# A helical minibinder against PTS sugar transporter subunit IIA

The target was subunit IIA of a bacterial PTS sugar transporter, part of the phosphotransferase system that couples sugar uptake to phosphorylation.

Target sequence, possibly a single domain of the protein: MRLSDFISKRLINLNLQAKGKKETLEELTDLLARQRIIPDREKMVNVLLERESLGSTGVGNGIAIPHTKTDLVKKITIVFGKSEKGIDFDSLDKNPVYLVFLIIAPEEAYETYLRVLARISRLLHEEKIRKGLRAAQSPRQVINLIRKEEKEAEE

Starting binder, 73 residues: MSKLIEIFEEIFKDSKPLTASELFDEIADRIDDDEELKEKLKEKDHKLDKILINPDADKKYTLEEVKKILKIQ

Folding the sequences together gives this model.
């Protein structure tokens, strides 16, 4: 299983304007709505905020990995967002967030959901990957970076 | 009980600590045909997040640490 197979160029926003957690989740969810992946933008935002209320997904090192299980999506869905200015995402290390991976899965896809979350967490631990994602200037560069790192990890 | 304990004892049978990524790969390999395991893991979903999205991706967990985090014997 490769993360690059779950990430679509159409679900990449390289210039998030949001400054806070709720606004970030709204901006990423708006992208899902524009791509007609979800039927109810407001319901999706509420589900994500309910998950955040159980504990922040701003995990440190400029990273947030907001995630939830919901049947509002038909298959596992990953949205990548990048902020140049930084987001107050209530991060565990109290620093701004610049890279956001939103992961949403239907209840039936729990196995894949766990694998994706673990692989994203591992991928983003590498400083070179975080720097590469922050420097990326196109959705294609994002996907190529992730694909290259996955190929190297397989070796 | 102890579906979760049985599975985690099997995962940690060599007594090697595992990173979160390694642990969840082992879990995922086992849940495909095991609805009981899947339901038991869902009951612990909130606590599993403490392992799954830990900012220290190099941290390795022992069986005893996992049991303590999930509050299982």
């Amino acid at each position: 299983m490769r993360l690059s197979d779950f990430i679509s160029k159409r679900l990449i926003n390289l210039n998030l304007q949001a400054k806070g957690k709720k606004e970030t989740l709204e901006e990423l969810t708006d992208l899902l709505a524009r791509q007609r992946i979800i039927p109810d933008r407001e319901k999706m935002v509420n589900v994500l905020l309910e998950r955040e209320s159980l504990g922040s997904t701003g995990v440190g090192n400029g990273i947030a990995i907001p995630h939830t299980k919901t049947d509002l999506v038909k298959k596992i869905t990953i949205v990548f967002g990048k902020s140049e200015k930084g987001i107050d995402f209530d991060s565990l290390d109290k620093n701004p967030v610049y890279l956001v991976f939103l992961i949403i899965a239907p209840e039936e896809a729990y196995e894949t959901y766990l694998r994706v979350l673990a692989r994203i967490s591992r991928l983003l631990h590498e400083e070179k990957i975080r720097k590469g994602l922050r420097a990326a200037q196109s959705p294609r560069q994002v996907i190529n970076l992730i694909r290259k790192e996955e190929k190297e990890a397989e070796e | 009980m102890s579906k979760l304990i049985e599975i985690f004892e099997e995962i940690f049978k060599d007594s090697k600590p595992l990173t979160a990524s390694e642990l969840f790969d082992e879990i995922a390999d086992r849940i495909d045909d095991d609805e009981e395991l899947k339901e038991k893991l869902k009951e612990k979903d909130h606590k599993l997040d403490k392992i799954l999205i830990n900012p220290d991706a190099d941290k390795k967990y022992t069986l005893e640490e996992v049991k303590k985090i999930l509050k299982i014997q």

The site ran along the target helix spanning Tyr110 to His125, where Tyr110, Leu114, Leu117 and Ala118 offered nonpolar surface among Glu111, Arg115, Arg119 and Arg122. Beside it lay the target's Arg51 and Leu54 on another helix, His67 and Lys69 on strand segments, and Val59 and Glu107 in loops. The binder faced this surface with helix 2, helix 3 and the loop that followed.

All structures and effects on binding described here came from a prediction model, not from laboratory tests. Each round altered the template, meaning the best design up to that point, and was judged against it.

## The charged borders of the site

Round 1 made the change Asp45→Arg in helix 3, and the binder was predicted to bind more weakly. Aspartate had formed a salt bridge with the target's Lys69, whereas arginine put a positive charge beside that lysine. The binder's Lys38 and Lys42 also lost contact with the target's Tyr110. Replacing attraction with repulsion probably outweighed the small gains elsewhere, and the starting design remained the template.

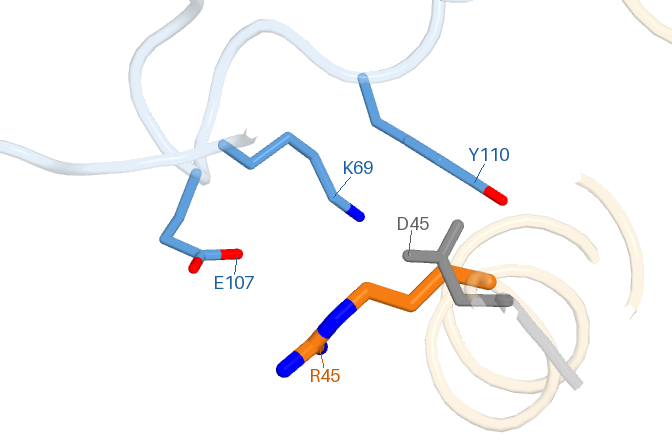
Asp45→Arg near the target's Lys69, Glu107 and Tyr110, with the old side chain in gray, the new one in orange and target residues in blue. These views use one predicted model apiece and draw its polar contacts as dashes; the discussion ignores those that don't recur across predictions.

Round 2 combined Ala28→Arg in helix 2 with Lys38→His in helix 3, and the pair underperformed badly in silico. The binder's Ala28 had rested against the target's Arg115, and its Lys38 against Tyr110. The variant could not be placed reliably on the target, so no new contacts could be read. An arginine facing Arg115 was a plausible source of repulsion, but the two changes could not be separated.

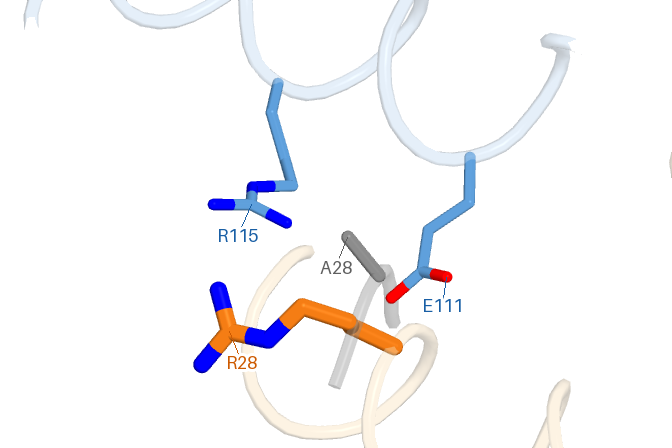
Ala28→Arg, shown with the target's Glu111 and Arg115.

With Asp25→Tyr and Asp49→Gln in round 3, computed binding stayed about level. In helix 2, tyrosine traded a salt bridge to the target's Arg119 for a hydrogen bond to the same residue, and lay across Arg115, Ala118 and Arg119. In helix 3, glutamine still touched the target's His67 but lost aspartate's hydrogen bond to it and the salt bridge to Arg51. Added packing, and a new salt bridge from the binder's Lys38 to the target's Glu111, may have offset these losses. Neither change was kept.

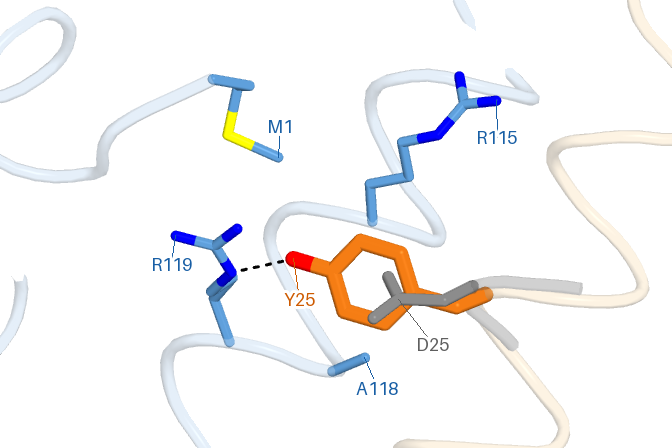
Asp25→Tyr beside the target's Arg115, Ala118 and Arg119.

## Helix 3 and the flanks of the interface

Round 4 introduced Lys38→Phe and Asp45→Phe, which together were predicted to weaken binding. Phe38 met the target's Tyr110 as lysine had, while Phe45 exchanged the salt bridge with Lys69 for contact with Tyr110, Tyr113 and Leu114. The binder shifted on the target, and its Lys42 lost a salt bridge to Glu107. The added aromatic surface apparently did not pay for the lost charge pairs and the altered fit.

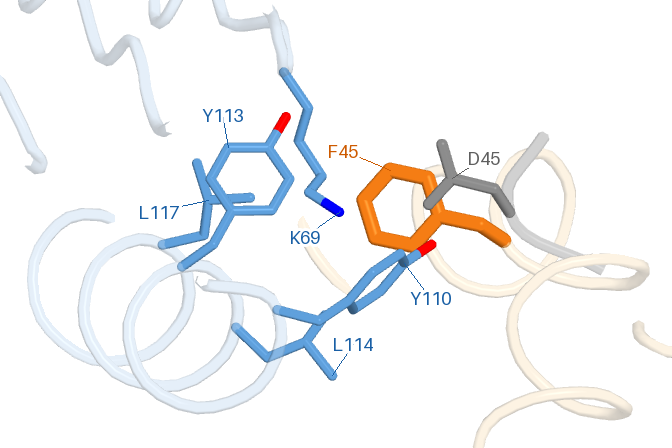
Asp45→Phe among the target's Lys69, Tyr110, Tyr113, Leu114 and Leu117.

Computed binding went down in round 5 with His46→Phe. This helix 3 histidine had leaned on the target's Leu54, but phenylalanine lay against Arg51 instead. The larger ring may have fitted poorly beside the leucine, so making the position more hydrophobic was not sufficient.

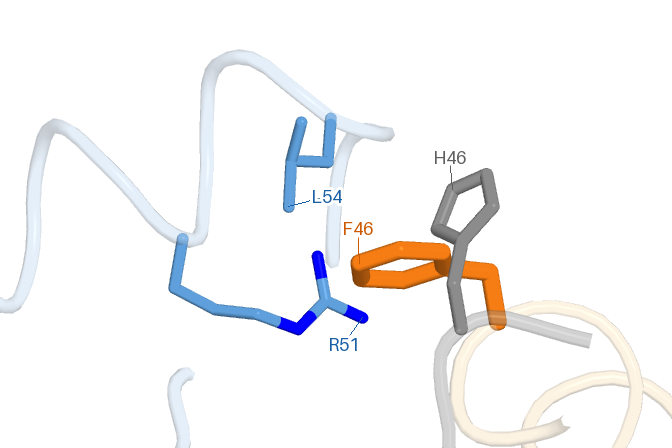
His46→Phe near the target's Arg51 and Leu54.

In round 6, Ala28→His and Ala57→Tyr jointly underperformed in silico. Each larger side chain reached more of the target: His28 touched Leu114 as well as Arg115, and Tyr57, in the binder's loop, touched Arg122 as well as His125. Yet the binder lost the salt bridges from Asp25 to the target's Arg119 and from Asp29 to Arg115, along with the contact of its Phe24 with Leu114. All these losses fell along helix 2, which suggested crowding at position 28 without clearing the tyrosine.

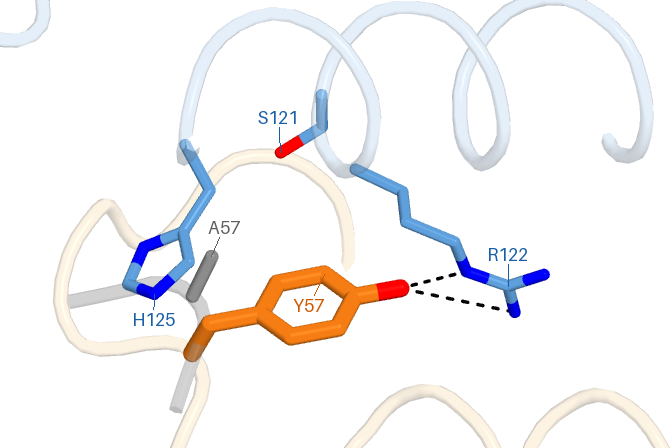
Ala57→Tyr next to the target's Ser121, Arg122 and His125.

Round 7 tested Lys38→Phe alone, and this variant was predicted to bind more weakly. Both side chains lay against the target's Tyr110, so the contacts did not explain the decline. Lysine's charge may have suited the acidic surroundings, including the target's Glu107. The result also showed that round 4 could not be blamed solely on Phe45.

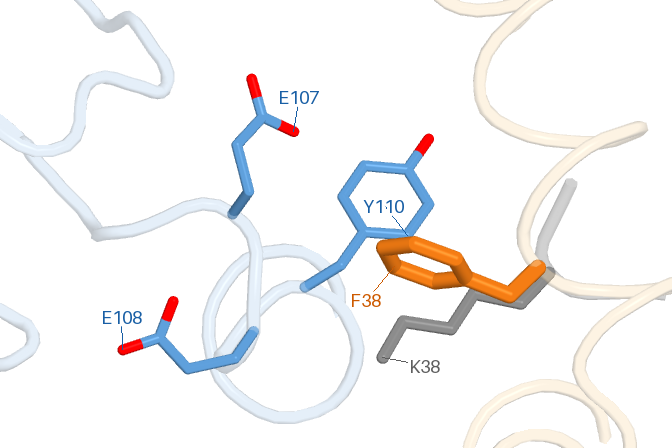
Lys38→Phe with the target's Glu107, Glu108 and Tyr110.

## The surface around the target's Ser121

Asn54→Ser, in round 8, left predicted binding essentially unchanged. The binder's residue 54 sat in the loop just after helix 3, where asparagine and serine alike only grazed the target's Ser121. Shortening the side chain seemed to remove little of value, and the template was retained.

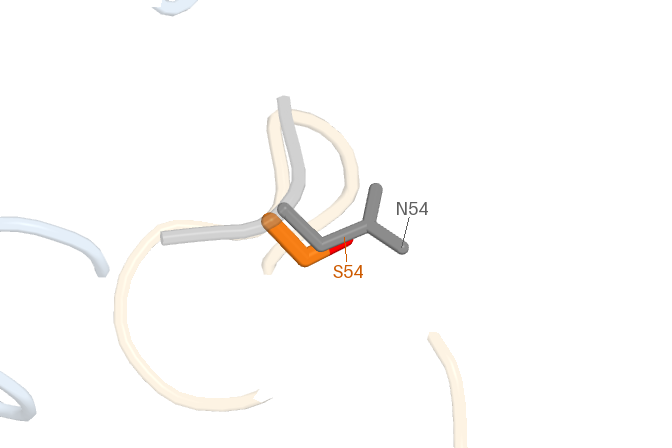
Asn54→Ser, with no target residue near enough to be drawn.

Round 9 paired Ile27→Trp in helix 2 with Leu52→Phe in helix 3, and computed binding fell sharply. The binder's Ile27 had only skimmed the target's Leu114, while its Leu52 had nestled against Leu117 and Ala118. No dependable arrangement of the complex emerged. Either ring might have overfilled the interface or disturbed the packing between the binder's own helices.

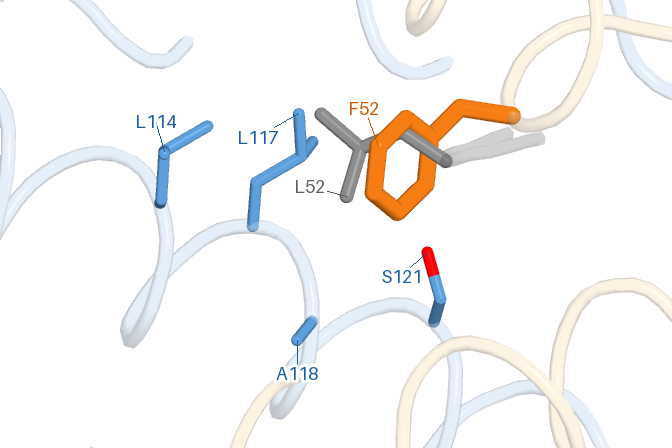
Leu52→Phe facing the target's Leu114, Leu117, Ala118 and Ser121.

In round 10, Asn54→Thr performed about as well as the template in silico. Threonine, like asparagine, made only glancing contact with the target's Ser121. Together with the serine variant, this suggested that the position was indifferent to the choice among small polar residues. The starting design stayed in place.

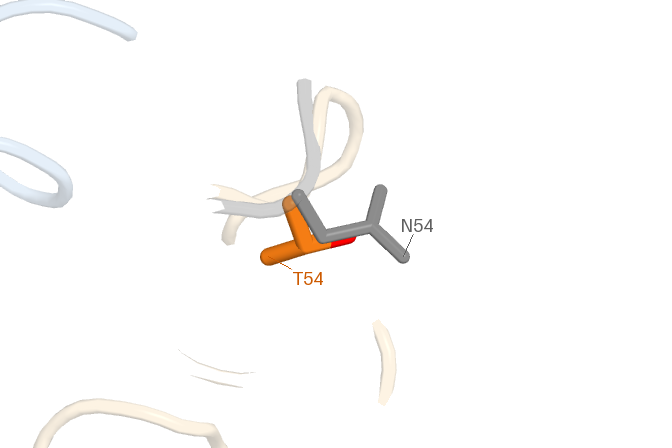
Asn54→Thr, with no target residue close enough to appear.

## Helix 2 and the adjoining contacts

Round 11 made the change Asp32→Lys, which was predicted to strengthen binding. The helix 2 aspartate had sat close to the target's Glu111, negative charge against negative charge. Lysine barely reached that glutamate, so the benefit probably came from relieving repulsion. The binder also gained a salt bridge from Lys38 to Glu111, contact between Asp45 and Tyr110, and a backbone hydrogen bond from Ala57 to Arg122. This design became the template.

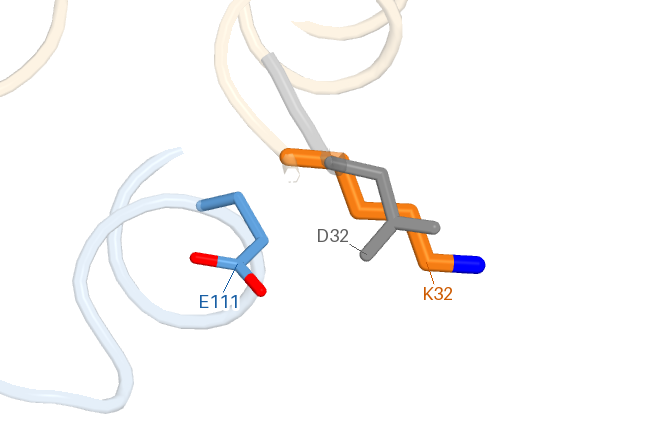
Asp32→Lys opposite the target's Glu111.

Round 12 brought Ser21→Asp and His46→Val, and the resulting binder was predicted to bind more tightly. Residue 21 in helix 2 remained at the fringe of the target's Ala118, Arg119 and Arg122, though a negative charge would complement those arginines. Valine settled against the target's Leu54, which histidine only brushed in this template. The binder's Leu52 and Ile53 gained contact with the target's Leu114 and Ile65, respectively. A compact hydrophobic residue at 46 may have seated helix 3 better than phenylalanine had, but neither change was tested alone. Both were carried forward.

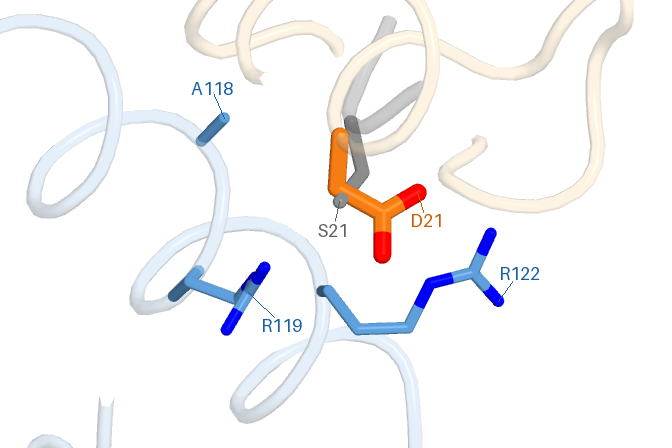
Ser21→Asp near the target's Ala118, Arg119 and Arg122.

Ala28→Ile and Leu52→Ile, made together in round 13, were predicted to weaken binding. Ile28 touched the target's Leu114 and Arg115, where alanine had touched Glu111 and Arg115. Ile52 kept the target's Leu117 and Ala118 and gained a backbone hydrogen bond to Ser121, but no longer reached Leu114. The binder's Asp25 and Asp29 both lost their salt bridges to Arg115. As in round 6, enlarging residue 28 coincided with broken charge pairs nearby, although the branching of Ile52 could also have contributed.

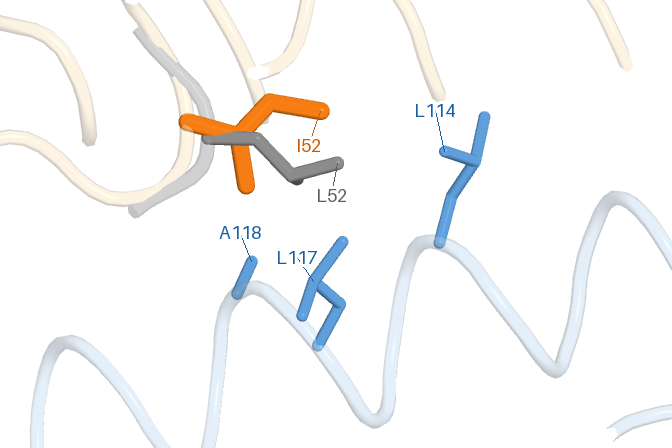
Leu52→Ile against the target's Leu114, Leu117 and Ala118.

## The binder's loop and the helical faces

The change in round 14 was Ala57→Pro, and computed binding went down. In the template, this loop alanine touched the target's Arg122 and His125 and made backbone hydrogen bonds to both. Proline retained only its packing against His125, and the binder's Pro55 lost a backbone hydrogen bond to that histidine. Proline has no amide hydrogen and restricts the backbone, so it probably kept the loop from presenting its polar groups as before.

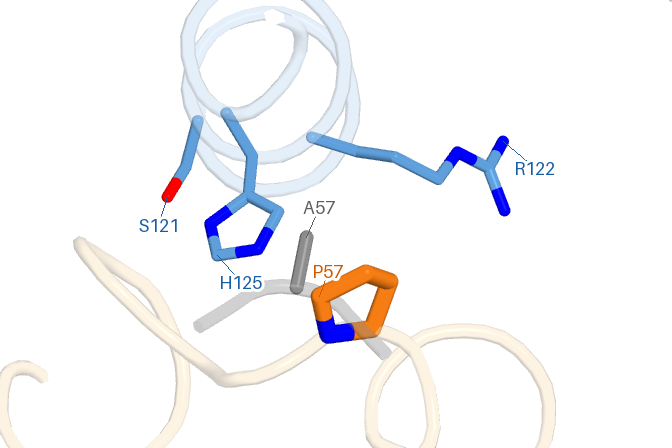
Ala57→Pro beside the target's Ser121, Arg122 and His125.

In round 15, Ala28→Lys with Asp56→Asn was predicted to bind much more weakly. Lysine placed a positive charge close to the target's Arg115, which lost its salt bridges to the binder's Asp25 and Asp29. The link from the binder's Lys38 to the target's Glu111 also disappeared. Loop residue 56 hardly met the target's His125 in either form. Lys28 was thus the likelier cause, an inference consistent with the arginine variant of round 2.

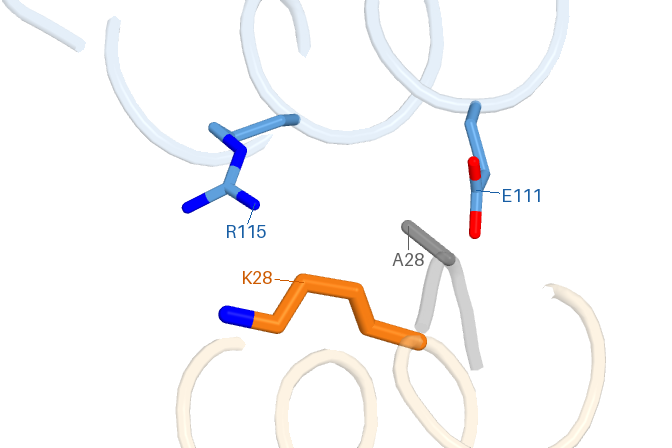
Ala28→Lys near the target's Glu111 and Arg115.

Round 16 tested Ile31→Asn, which underperformed by a wide margin in silico. This helix 2 isoleucine had pressed against the target's Tyr110 and Glu111, while asparagine left the tyrosine and scarcely touched the glutamate. Hydrogen bonds from the binder's Asp45 to Tyr110 and from its Ala57 backbone to His125 were lost as well. A polar amide was probably a poor substitute for nonpolar surface beside the aromatic ring.

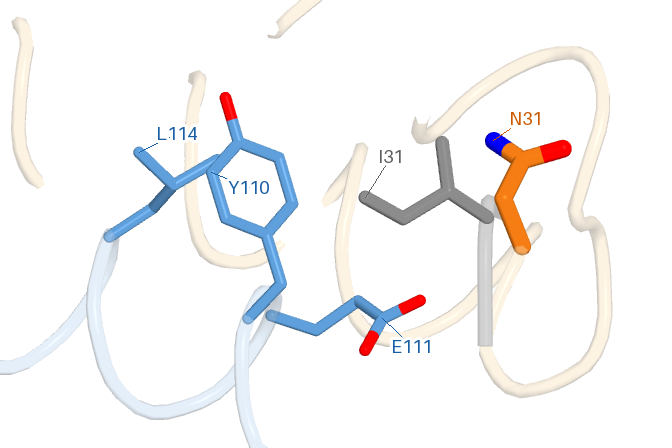
Ile31→Asn with the target's Tyr110, Glu111 and Leu114.

Round 17 combined Ile53→Phe with Asn54→Gln, and computed binding went up. At the end of helix 3, phenylalanine kept isoleucine's contacts with the target's Val59 and Ile65 and extended to His67 and Ser121. Gln54 held no lasting contact with the target, losing asparagine's backbone hydrogen bond to Ser121, but the binder's Leu52 gained such a bond. The gain came despite a few other losses, including the salt bridge from the binder's Lys38 to Glu111. Fuller packing by the ring was the likelier explanation, though it was not isolated. Both changes were kept.

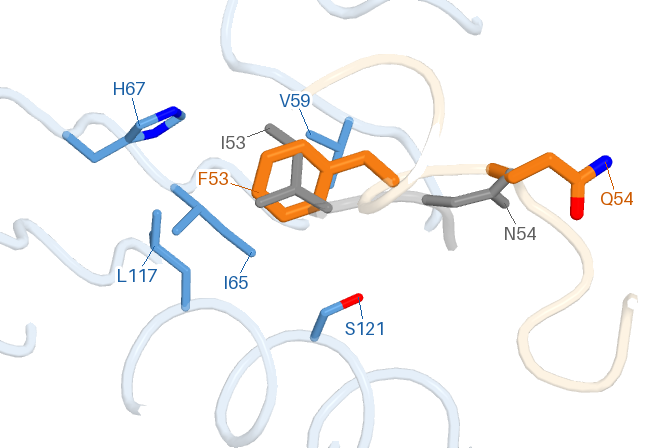
Ile53→Phe and Asn54→Gln, shown with the target's Val59, Ile65, His67, Leu117 and Ser121.

## The assembled interface

The best design overall came from round 17 and carried Ser21→Asp, Asp32→Lys, His46→Val, Ile53→Phe and Asn54→Gln. It far outperformed the starting binder in silico, and its interface was predicted with confidence. In this model the binder's Asp21 formed a salt bridge with the target's Arg122.

Final binder sequence: MSKLIEIFEEIFKDSKPLTADELFDEIADRIKDDEELKEKLKEKDVKLDKILFQPDADKKYTLEEVKKILKIQ

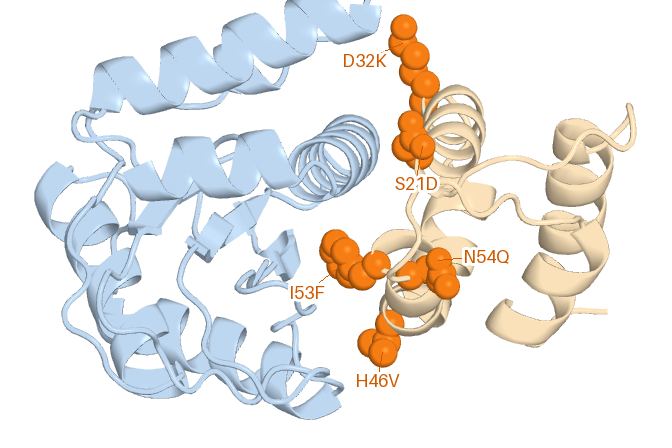
The whole final complex, with the target in pale blue, the binder in pale orange and side chains that differ from the start as orange spheres.

The predictions favored a nonpolar center fitted closely to the target. Binder Ile31, whose replacement with asparagine was especially costly, covered Tyr110 along with Leu41. Binder Phe24 and Leu52 covered the target's Leu114, Leu117 and Ala118. A compact hydrophobic residue at binder position 46 suited the target's Leu54, while position 53 had room for an aromatic ring beside Val59, Ile65 and His67.

Around that center, the predictions favored complementary charge. Binder aspartates at 21, 25 and 29 faced the target's Arg122, Arg119 and Arg115, and those at 45 and 49 faced Lys69 and Arg51, although 25 and 49 tolerated a joint neutral replacement. Binder lysines at 32, 38 and 42 suited the region around the target's Glu107 and Glu111. Alanine was preferred at binder positions 28 and 57, though 28 was never varied alone, and position 54 accepted several polar residues.

The predictions argued against like charges facing the target's Lys69, Glu111 or Arg115, a polar residue at binder position 31, proline at 57, phenylalanine at 38 or 46, and large rings at 27 and 52 together. Added bulk was disfavored when it came at the expense of neighboring salt bridges.